Engineer: The starting design is an 89-residue minibinder against a KilA-N domain-containing protein from Enterobacterales.

Target: MANHVMGYGAPKNHSHLAIEGIFVRRDAAGRFCLNDFQRAAGGEERHNPNRWLRSEMAAQLITELTPDMAFAPVDVVRGGINPGTYACKELVYAYAMWISAAFNLKVIRTFDAVQNTMTTLTSDRIQAGVDLSPGLDTT

Starting design: MTKREAFLAFEALSQAISAQQYENGGDKNLTLKEKVDESIKFFEENMPDPEGKYMIKNLKKLKKMSDEELEKFVDEMSKKYMNEDEDEQ

Structure prediction before any mutation:
């Protein structure tokens, strides 16, 4: 196995998001670590989330999203054990498209697959009369 | 501890704690040592394969550090993580 590479396998828990086998970190607000998407897209320095954040497109999206959200659409964490750029789902899609249309499509399809799975599991468990309460969008 | 082992240990810690913070809406008031222990448990429960065992092996190297050594390790690694991604503003 490639024990010396940057990549690592995703946890087996189905509530965790993985893109191209890369576990995507989330913060307490549920935002997604863009640096993990960067790794999933090939880990190229030119795709650094900070470069994207300086774009006019990112600024415009953040401005449009801010009134609709209970928390900031993006948070840049520079220290501690979880450094990285954490962004809401809408910004993830924009960042992924900035990388490439092909990558954006993979991201969209992965989010769609997770949503469909969580919706189905929740419906089945409610119909079975069991009060199960795992988060629908956990990790 | 080699540079690669240090990086992998930090990534494993970050991955595990990020997952727990999201699931719990934040963490309890845990020390860094307690977070290392929780991270080992996370991989034991969620990644029972050779790659998960490798993550745990690297996390266990952090358990040998004093509290002060671990705090310095985390500070140094977070700075390298953010600085190695070019501009950070």
């Amino acid at each position: 196995m490639a024990n010396h590479v940057m990549g690592y396998g995703a946890p087996k828990n189905h509530s965790h998001l993985a893109i191209e086998g890369i576990f995507v970190r989330r913060d307490a607000a549920g935002r997604f670590c863009l640096n993990d998407f960067q790794r999933a897209a090939g880990g190229e320095e030119r795709h650094n989330p900070n470069r994207w954040l300086r774009s006019e497109m990112a600024a415009q999206l953040i401005t449009e999203l801010t009134p609709d959200m209970a928390f900031a659409p993006v948070d840049v964490v520079r220290g501690g054990i979880n450094p990285g750029t954490y962004a809401c789902k809408e910004l993830v899609y924009a960042y992924a498209m900035w990388i490439s249309a092909a990558f954006n499509l993979k991201v969209i399809r992965t989010f769609d697959a997770v949503q469909n799975t969580m919706t189905t599991l929740t419906s089945d468990r409610i119909q079975a009369g069991v009060d199960l309460s795992p988060g629908l969008d956990t990790t | 501890m080699t540079k690669r082992e240090a990086f992998l240990a930090f990534e494993a810690l970050s991955q595990a704690i990020s997952a727990q913070q999201y699931e719990n809406g934040g963490d309890k008031n845990l020390t860094l040592k307690e977070k290392v222990d929780e991270s080992i448990k996370f991989f034991e429960e969620n990644m029972p394969d050779p790659e998960g065992k490798y993550m745990i092996k690297n996390l266990k190297k952090l358990k040998k550090m004093s509290d002060e050594e671990l705090e310095k390790f985390v500070d140094e690694m977070s700075k390298k993580y953010m600085n190695e991604d070019e501009d950070e503003q």

How does it sit?

Analyst: Every structure and binding outcome here is a computed prediction, with no assay behind it. The binder's Phe10, Leu13, Ile17 and Val74, on helices 1 and 4, gather around the target's loop residue Ile81. Binder Ser14, Ser18 and Tyr22 hydrogen-bond along target Arg25 and Arg26, while Glu11 and Tyr81 engage target Arg39. Helix 3 meets target Tyr8 and Gly9.

Engineer: What does p.Ser78Gln do in helix 4?

Analyst: It scores below the parent, the best design so far, which stays. Serine nestles against target Gly79 and Pro83, whereas the variant has no reliable placement. Glutamine may be too long for that close approach.

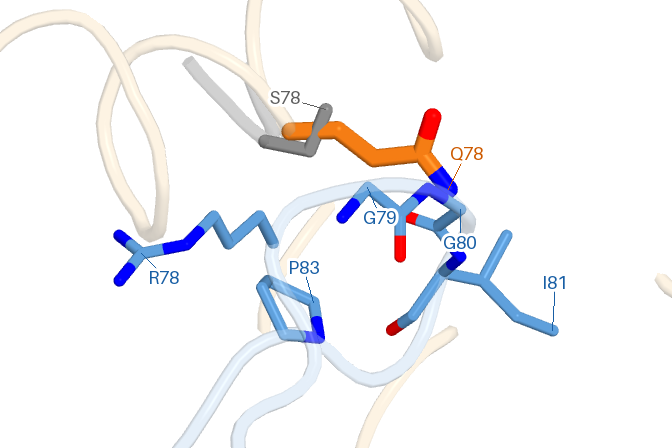
The replacement p.Ser78Gln, overlaid on the parent's pose near target Gly79 and Pro83, with the old side chain gray, the new orange and target residues blue. In every panel, a dashed line is a polar contact in that particular model; the discussion ignores those that don't recur across predictions.

Engineer: And p.Phe10Leu, p.Lys35Leu and p.Glu86Asp together?

Analyst: Predicted affinity is lower, and the binding position is uncertain. In the parent, Phe10 covers target Ile81 and Pro83, Lys35 grazes Ile81, and Glu86 sits near the like-charged target Glu45. Losing the aromatic ring could matter, but this trial cannot separate the replacements.

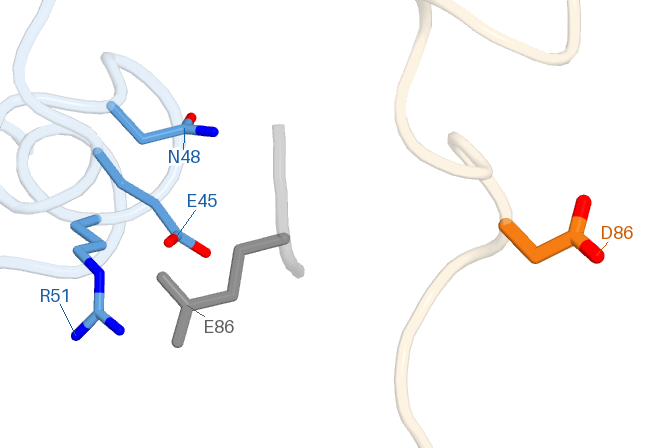
The replacement p.Glu86Asp, overlaid on the parent's pose near target Glu45 and Asn48.

Engineer: How about p.Phe7Ile with p.Tyr22His, both in helix 1?

Analyst: The pair scores below the parent, without a dependable pose. Binder Phe7 has no lasting target contact, but Tyr22 lies against target Arg26 and hydrogen-bonds to it. The shorter histidine may struggle to do both.

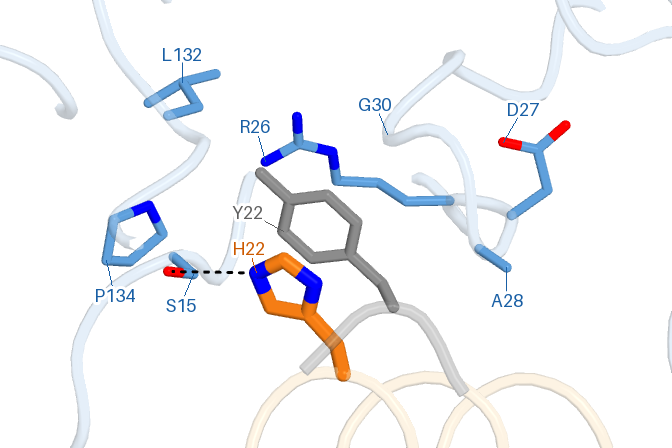
The replacement p.Tyr22His beside target Arg26 and Gly30.

Engineer: What comes of p.Phe10Ile, p.Gln21Leu and p.Glu23Thr?

Analyst: Predicted affinity is far lower, and docking is unresolved. Binder Gln21 only brushes target Ala28 and Asn82, as Glu23 does target Asn13. Phe10's cover over the Ile81 loop seems the larger stake, though beta-branched isoleucine and threonine could also weaken helix 1.

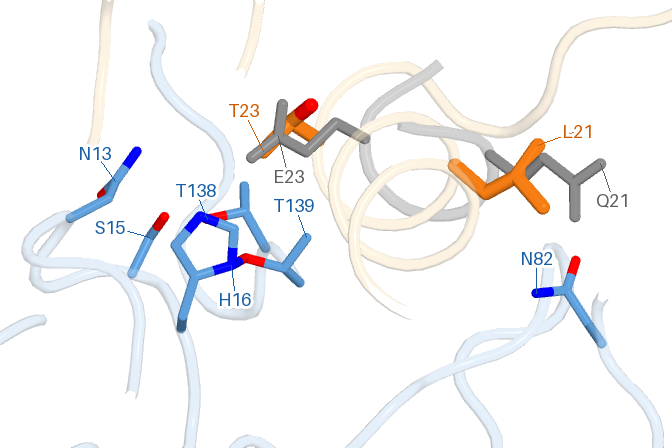
The replacements p.Glu23Thr and p.Gln21Leu, overlaid on the parent's pose near target Asn13, His16 and Asn82.

Engineer: What about p.Ser18Thr alone?

Analyst: It scores level with the parent, which is retained. Threonine still rests on target Arg25 but trades serine's bond to the Arg26 backbone for one to Asn82. As the pose shifts, binder Gln21 gains a bond to Asn82 and Ser14 loses its own, so the exchanges may cancel.

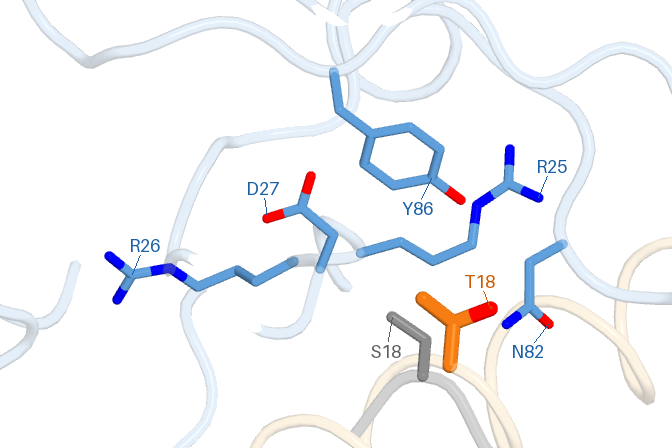
The replacement p.Ser18Thr among target Arg25, Arg26 and Asn82.

Engineer: Where do p.Ile17Leu and p.Glu51Gln leave it?

Analyst: Below the parent in score, with no trustworthy pose. Binder Ile17 leans on target Ile81, and Glu51 in helix 3 hydrogen-bonds to the target's Gly9 backbone. Both replacements are conservative, but leucine's different branching may fit less well.

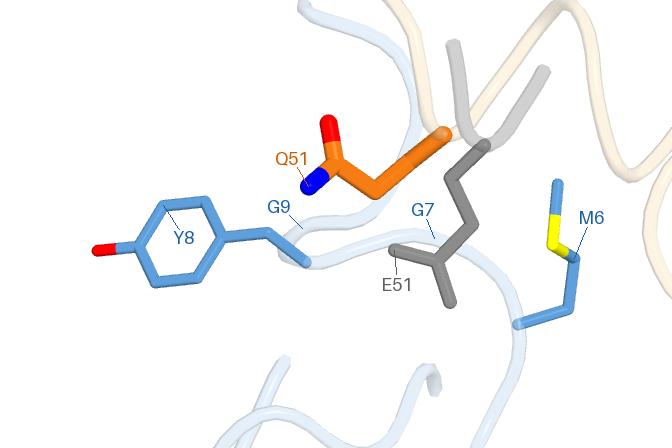
The replacement p.Glu51Gln near target Tyr8 and Gly9.

Engineer: Suppose helix 4 takes p.Ser78Ile and p.Tyr81Gly.

Analyst: Predicted affinity is lower, and placement is unclear. Isoleucine adds bulk where serine meets target Gly79 and Pro83. Glycine removes a side chain that bonds to target Arg25 and Arg39 and touches Asn35 and Pro83, and it may loosen the helix. Either could be responsible.

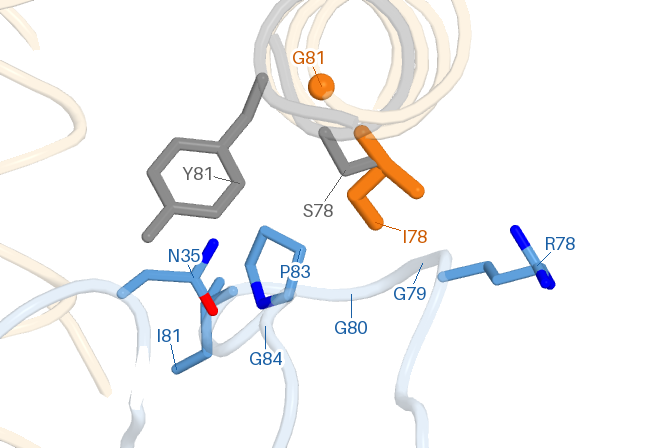
The replacements p.Ser78Ile and p.Tyr81Gly, overlaid on the parent's pose near target Asn35, Gly79 and Pro83.

Engineer: What happens with p.Arg4Ile and p.Glu11Met?

Analyst: This variant scores below the parent and finds no settled position. In helix 1, Arg4 contacts target His4, and Glu11 forms a salt bridge with target Arg39. Neutral methionine cannot make that bridge, although its share of the decline is unknown.

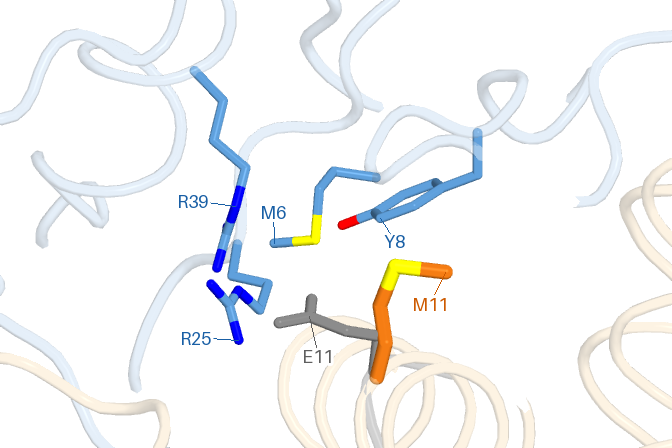
The replacement p.Glu11Met, overlaid on the parent's pose near target Tyr8 and Arg39.

Engineer: And p.Phe42Met, in helix 2?

Analyst: Predicted affinity is about the same, so the parent stays. Neither side chain holds a persistent target contact, which may explain why this hydrophobic exchange is tolerated.

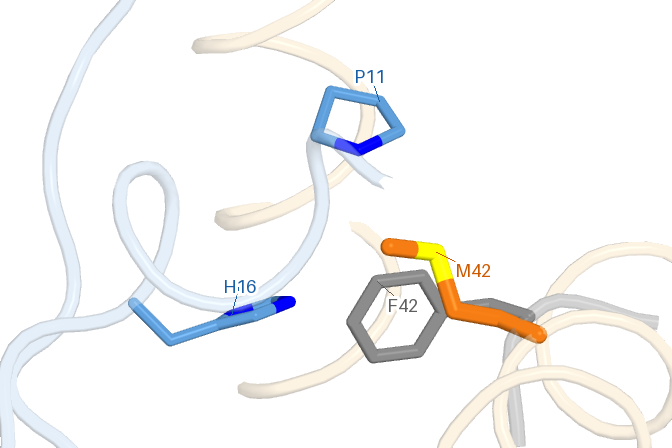
The replacement p.Phe42Met near target Pro11 and His16.

Engineer: How do p.Glu23Asn, p.Phe42Ser and p.Tyr54Asn fare?

Analyst: They score below the parent, leaving the pose in doubt. Binder Glu23 merely skims target Asn13, and neither aromatic has a regular target partner, so the contacts explain little. Exchanging large rings for small polar groups might destabilize the binder itself.

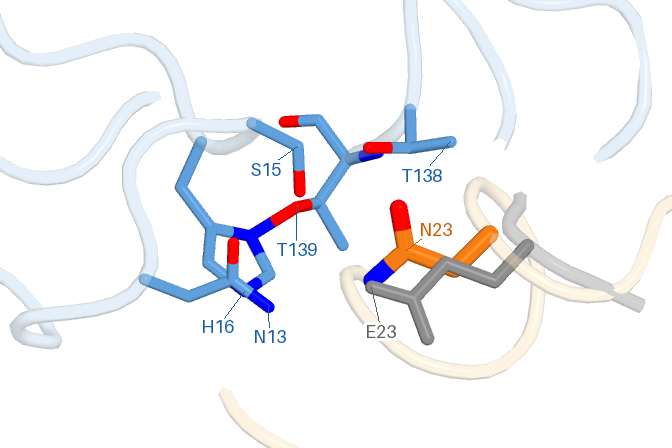
The replacement p.Glu23Asn, overlaid on the parent's pose near target Asn13 and His16.

Engineer: What about p.Glu11Trp with p.Ala19Ser?

Analyst: Predicted affinity is far lower, with no credible docking. Tryptophan puts a rigid, bulky ring where Glu11 pairs with target Arg39, and serine replaces an alanine that just reaches target His16. Crowding at binder position 11 is plausible but unproven.

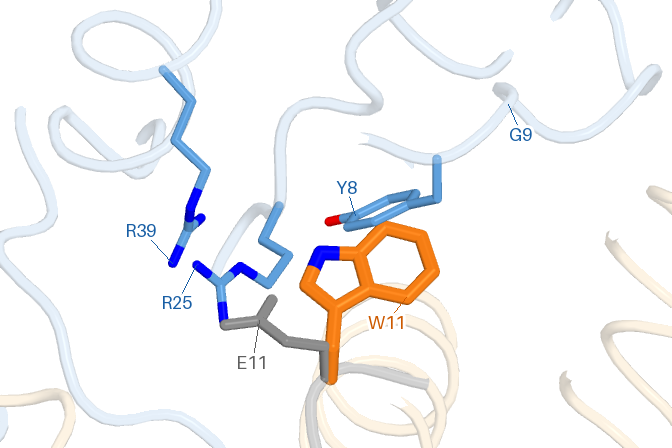
The replacement p.Glu11Trp, overlaid on the parent's pose near target Tyr8 and Arg39.

Engineer: And p.Phe7Lys with p.Asp85Gly?

Analyst: The pair scores even with the parent and is not adopted. Neither residue at binder position 7 engages the target consistently. In the tail, glycine gives up Asp85's bonds to target Asn35 and Asn48, and the shifted pose separates binder Tyr81 from target Arg39. Those contacts appear dispensable here.

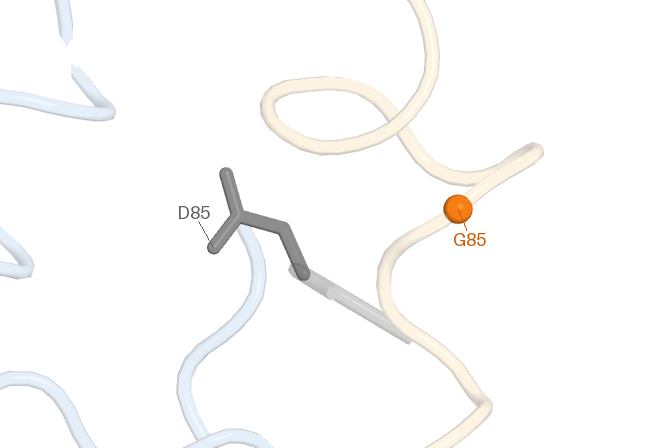
The replacement p.Asp85Gly, with the old binder overlaid on the new pose and no target residue near enough to draw.

Engineer: What do p.Tyr22Asn and p.Ser78Glu give?

Analyst: A variant that scores far below the parent and cannot be placed with confidence. Asparagine lacks the ring that lies on target Arg26, and glutamate brings length and charge to serine's spot by target Gly79 and Pro83. Both sides of the interface may suffer at once.

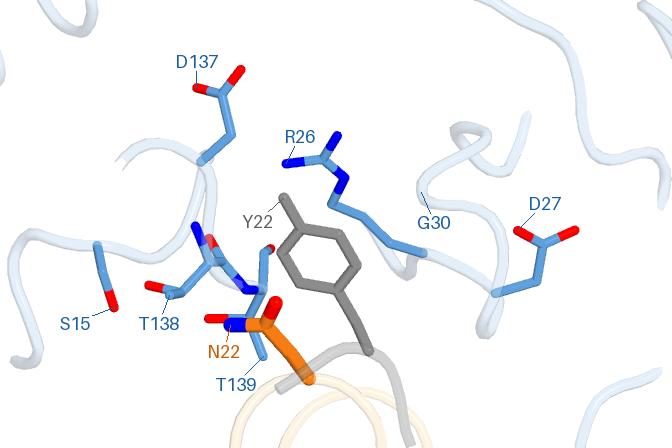
The replacement p.Tyr22Asn, overlaid on the parent's pose near target Arg26 and Gly30.

Engineer: Does the charge reversal p.Glu51Arg matter?

Analyst: Predicted affinity is essentially unchanged, and the parent remains. Arginine drops the bond to the target's Gly9 backbone and only grazes Ala10. The pose moves, and binder Glu23 gains a hydrogen bond to target His16, perhaps compensating.

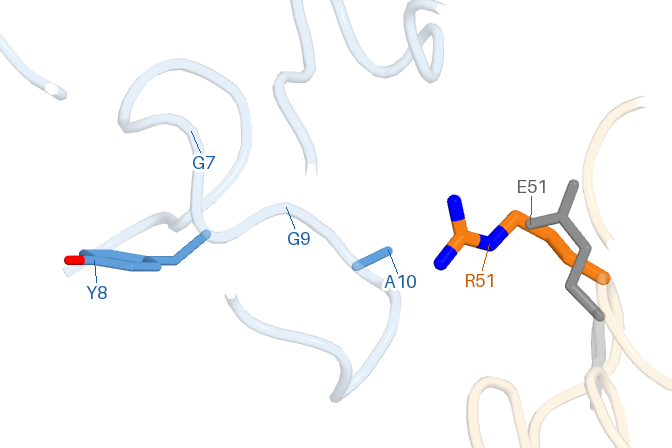
The replacement p.Glu51Arg beside target Gly9 and Ala10.

Engineer: What does p.Tyr81Leu do?

Analyst: It scores on a par with the parent and is not kept. In a shifted pose, leucine retains the contact with target Pro83 but loses those with Arg25, Asn35 and Arg39. The tyrosine's hydrogen bonds apparently add little net benefit.

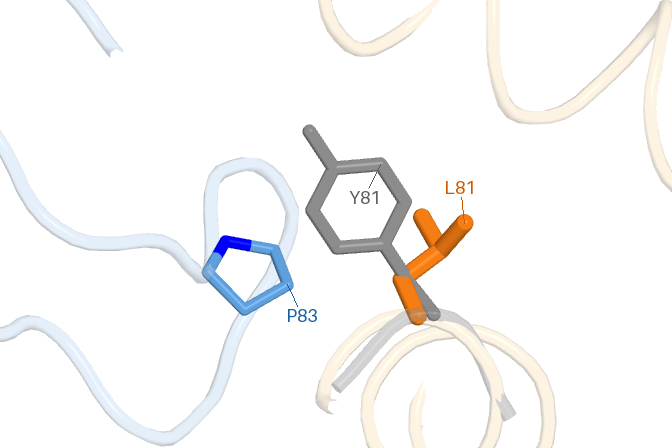
The replacement p.Tyr81Leu beside target Pro83, with the old binder overlaid on the new pose.

Engineer: And p.Met55Ala, in helix 3?

Analyst: It scores above the parent and takes its place. Alanine still touches target Tyr8, and now binder Leu8 and Ala12 do too, with Leu8 adding a backbone hydrogen bond. Binder Tyr81 loses hold of target Arg39. The smaller side chain probably lets Tyr8 settle against helix 1.

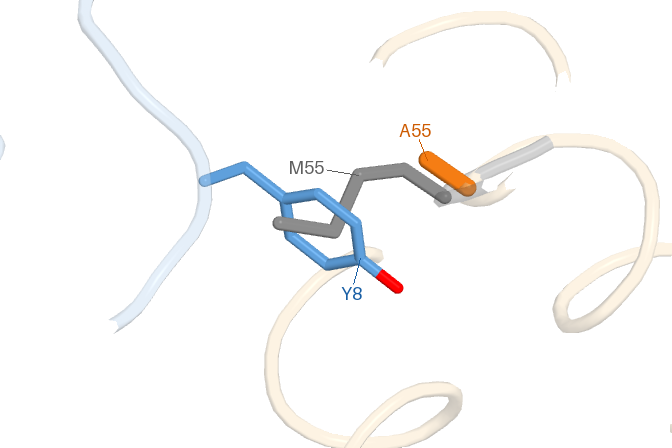
The replacement p.Met55Ala beside target Tyr8.

Engineer: What about p.Phe7Trp with p.Phe42Tyr?

Analyst: Predicted affinity is higher, and both replacements carry forward. In this parent, Phe7 touches target Met1; tryptophan lies against Met6 instead. Tyrosine keeps Phe42's current contact with target Pro11. Binder Gln15 moves its backbone-directed bond from target Tyr8 to Gly9, and binder Asn46 loses one with target Lys12. The larger indole may suit Met6, but its effect is not isolated.

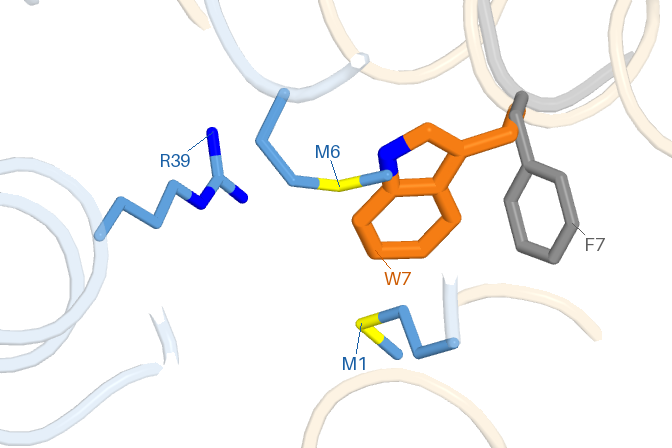
The replacement p.Phe7Trp near target Met1, Met6 and Arg39.

Engineer: How do p.Glu11Met, p.Tyr81Glu and p.Asn83Gly combine?

Analyst: They score far above the parent, and this variant succeeds it. Met11 keeps glutamate's contact with target Tyr8 but gives up the Arg39 salt bridge. Glu81 turns tyrosine's hydrogen bonds to target Arg25 and Arg39 into salt bridges and still touches Pro83, despite nearby target Asp36. Gly83 sheds a faint contact with target Glu45. Binder Trp7, Asn58 and Met82 gain hydrogen bonds to target Met6, Tyr8 and Asn48, respectively.

Relocating the negative charge may explain why p.Glu11Met fares differently here than alongside p.Arg4Ile, though the parent also differs and no replacement can claim sole credit.

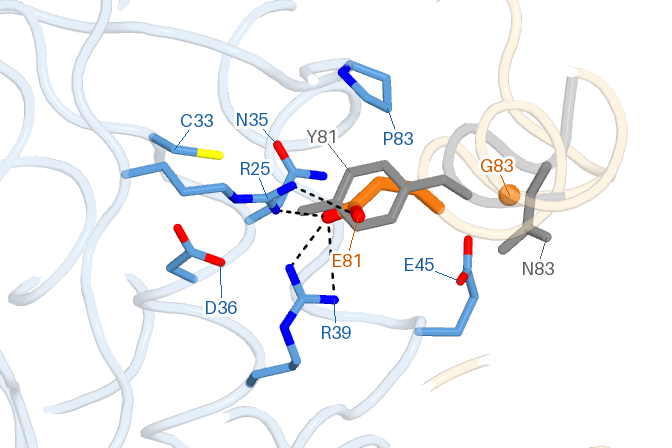
The replacements p.Tyr81Glu and p.Asn83Gly near target Arg25, Asp36, Arg39 and Glu45.

Engineer: And p.Tyr22Thr with p.Glu23Leu?

Analyst: Predicted affinity is lower, so neither is kept. Binder Tyr22 bonds to target Arg26 and rests on it and Gly30, whereas threonine hardly reaches Arg26. Leucine loses Glu23's bond to target His16 and only brushes His14. Binder Met82's bond to target Asn48 also goes. Lost reach and polarity could both contribute.

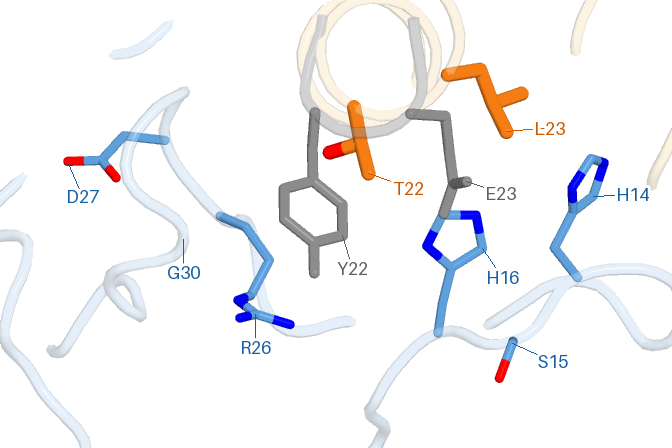
The replacements p.Tyr22Thr and p.Glu23Leu near target His14, His16, Arg26 and Gly30.

Engineer: Which design is best overall?

Analyst: The one carrying p.Phe7Trp, p.Glu11Met, p.Phe42Tyr, p.Met55Ala, p.Tyr81Glu and p.Asn83Gly. Its predicted affinity is far higher than the starting design's, and its interface is modelled with confidence.

Final design: MTKREAWLAFMALSQAISAQQYENGGDKNLTLKEKVDESIKYFEENMPDPEGKYAIKNLKKLKKMSDEELEKFVDEMSKKEMGEDEDEQ

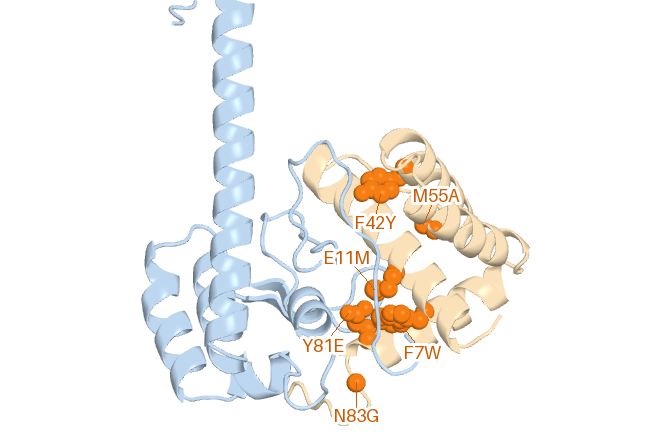
The final complex, with the target pale blue, the binder pale orange and side chains that differ from the start as orange spheres.

Engineer: So what does this target want from a binder?

Analyst: The predictions favor a hydrophobic cradle for target Ile81, built from binder Phe10, Leu13, Ile17 and Val74, with small Ser78 against the same loop. Target Tyr8 suits nonpolar Leu8, Met11 and Ala12 and a small residue at binder position 55, while Trp7 covers target Val5 and Met6. Target Arg25 and Arg39 suit an acid at binder position 81. Binder Ser14 and Ser18 supply short hydrogen bonds around target Arg25, and Tyr22 offers a ring and a hydrogen bond to target Arg26.

The predictions disfavor larger side chains at binder position 78. With less certainty, since those replacements come in groups, they also argue against shrinking Phe10 or Tyr22, putting tryptophan at 11, or stripping the rings from 42 and 54.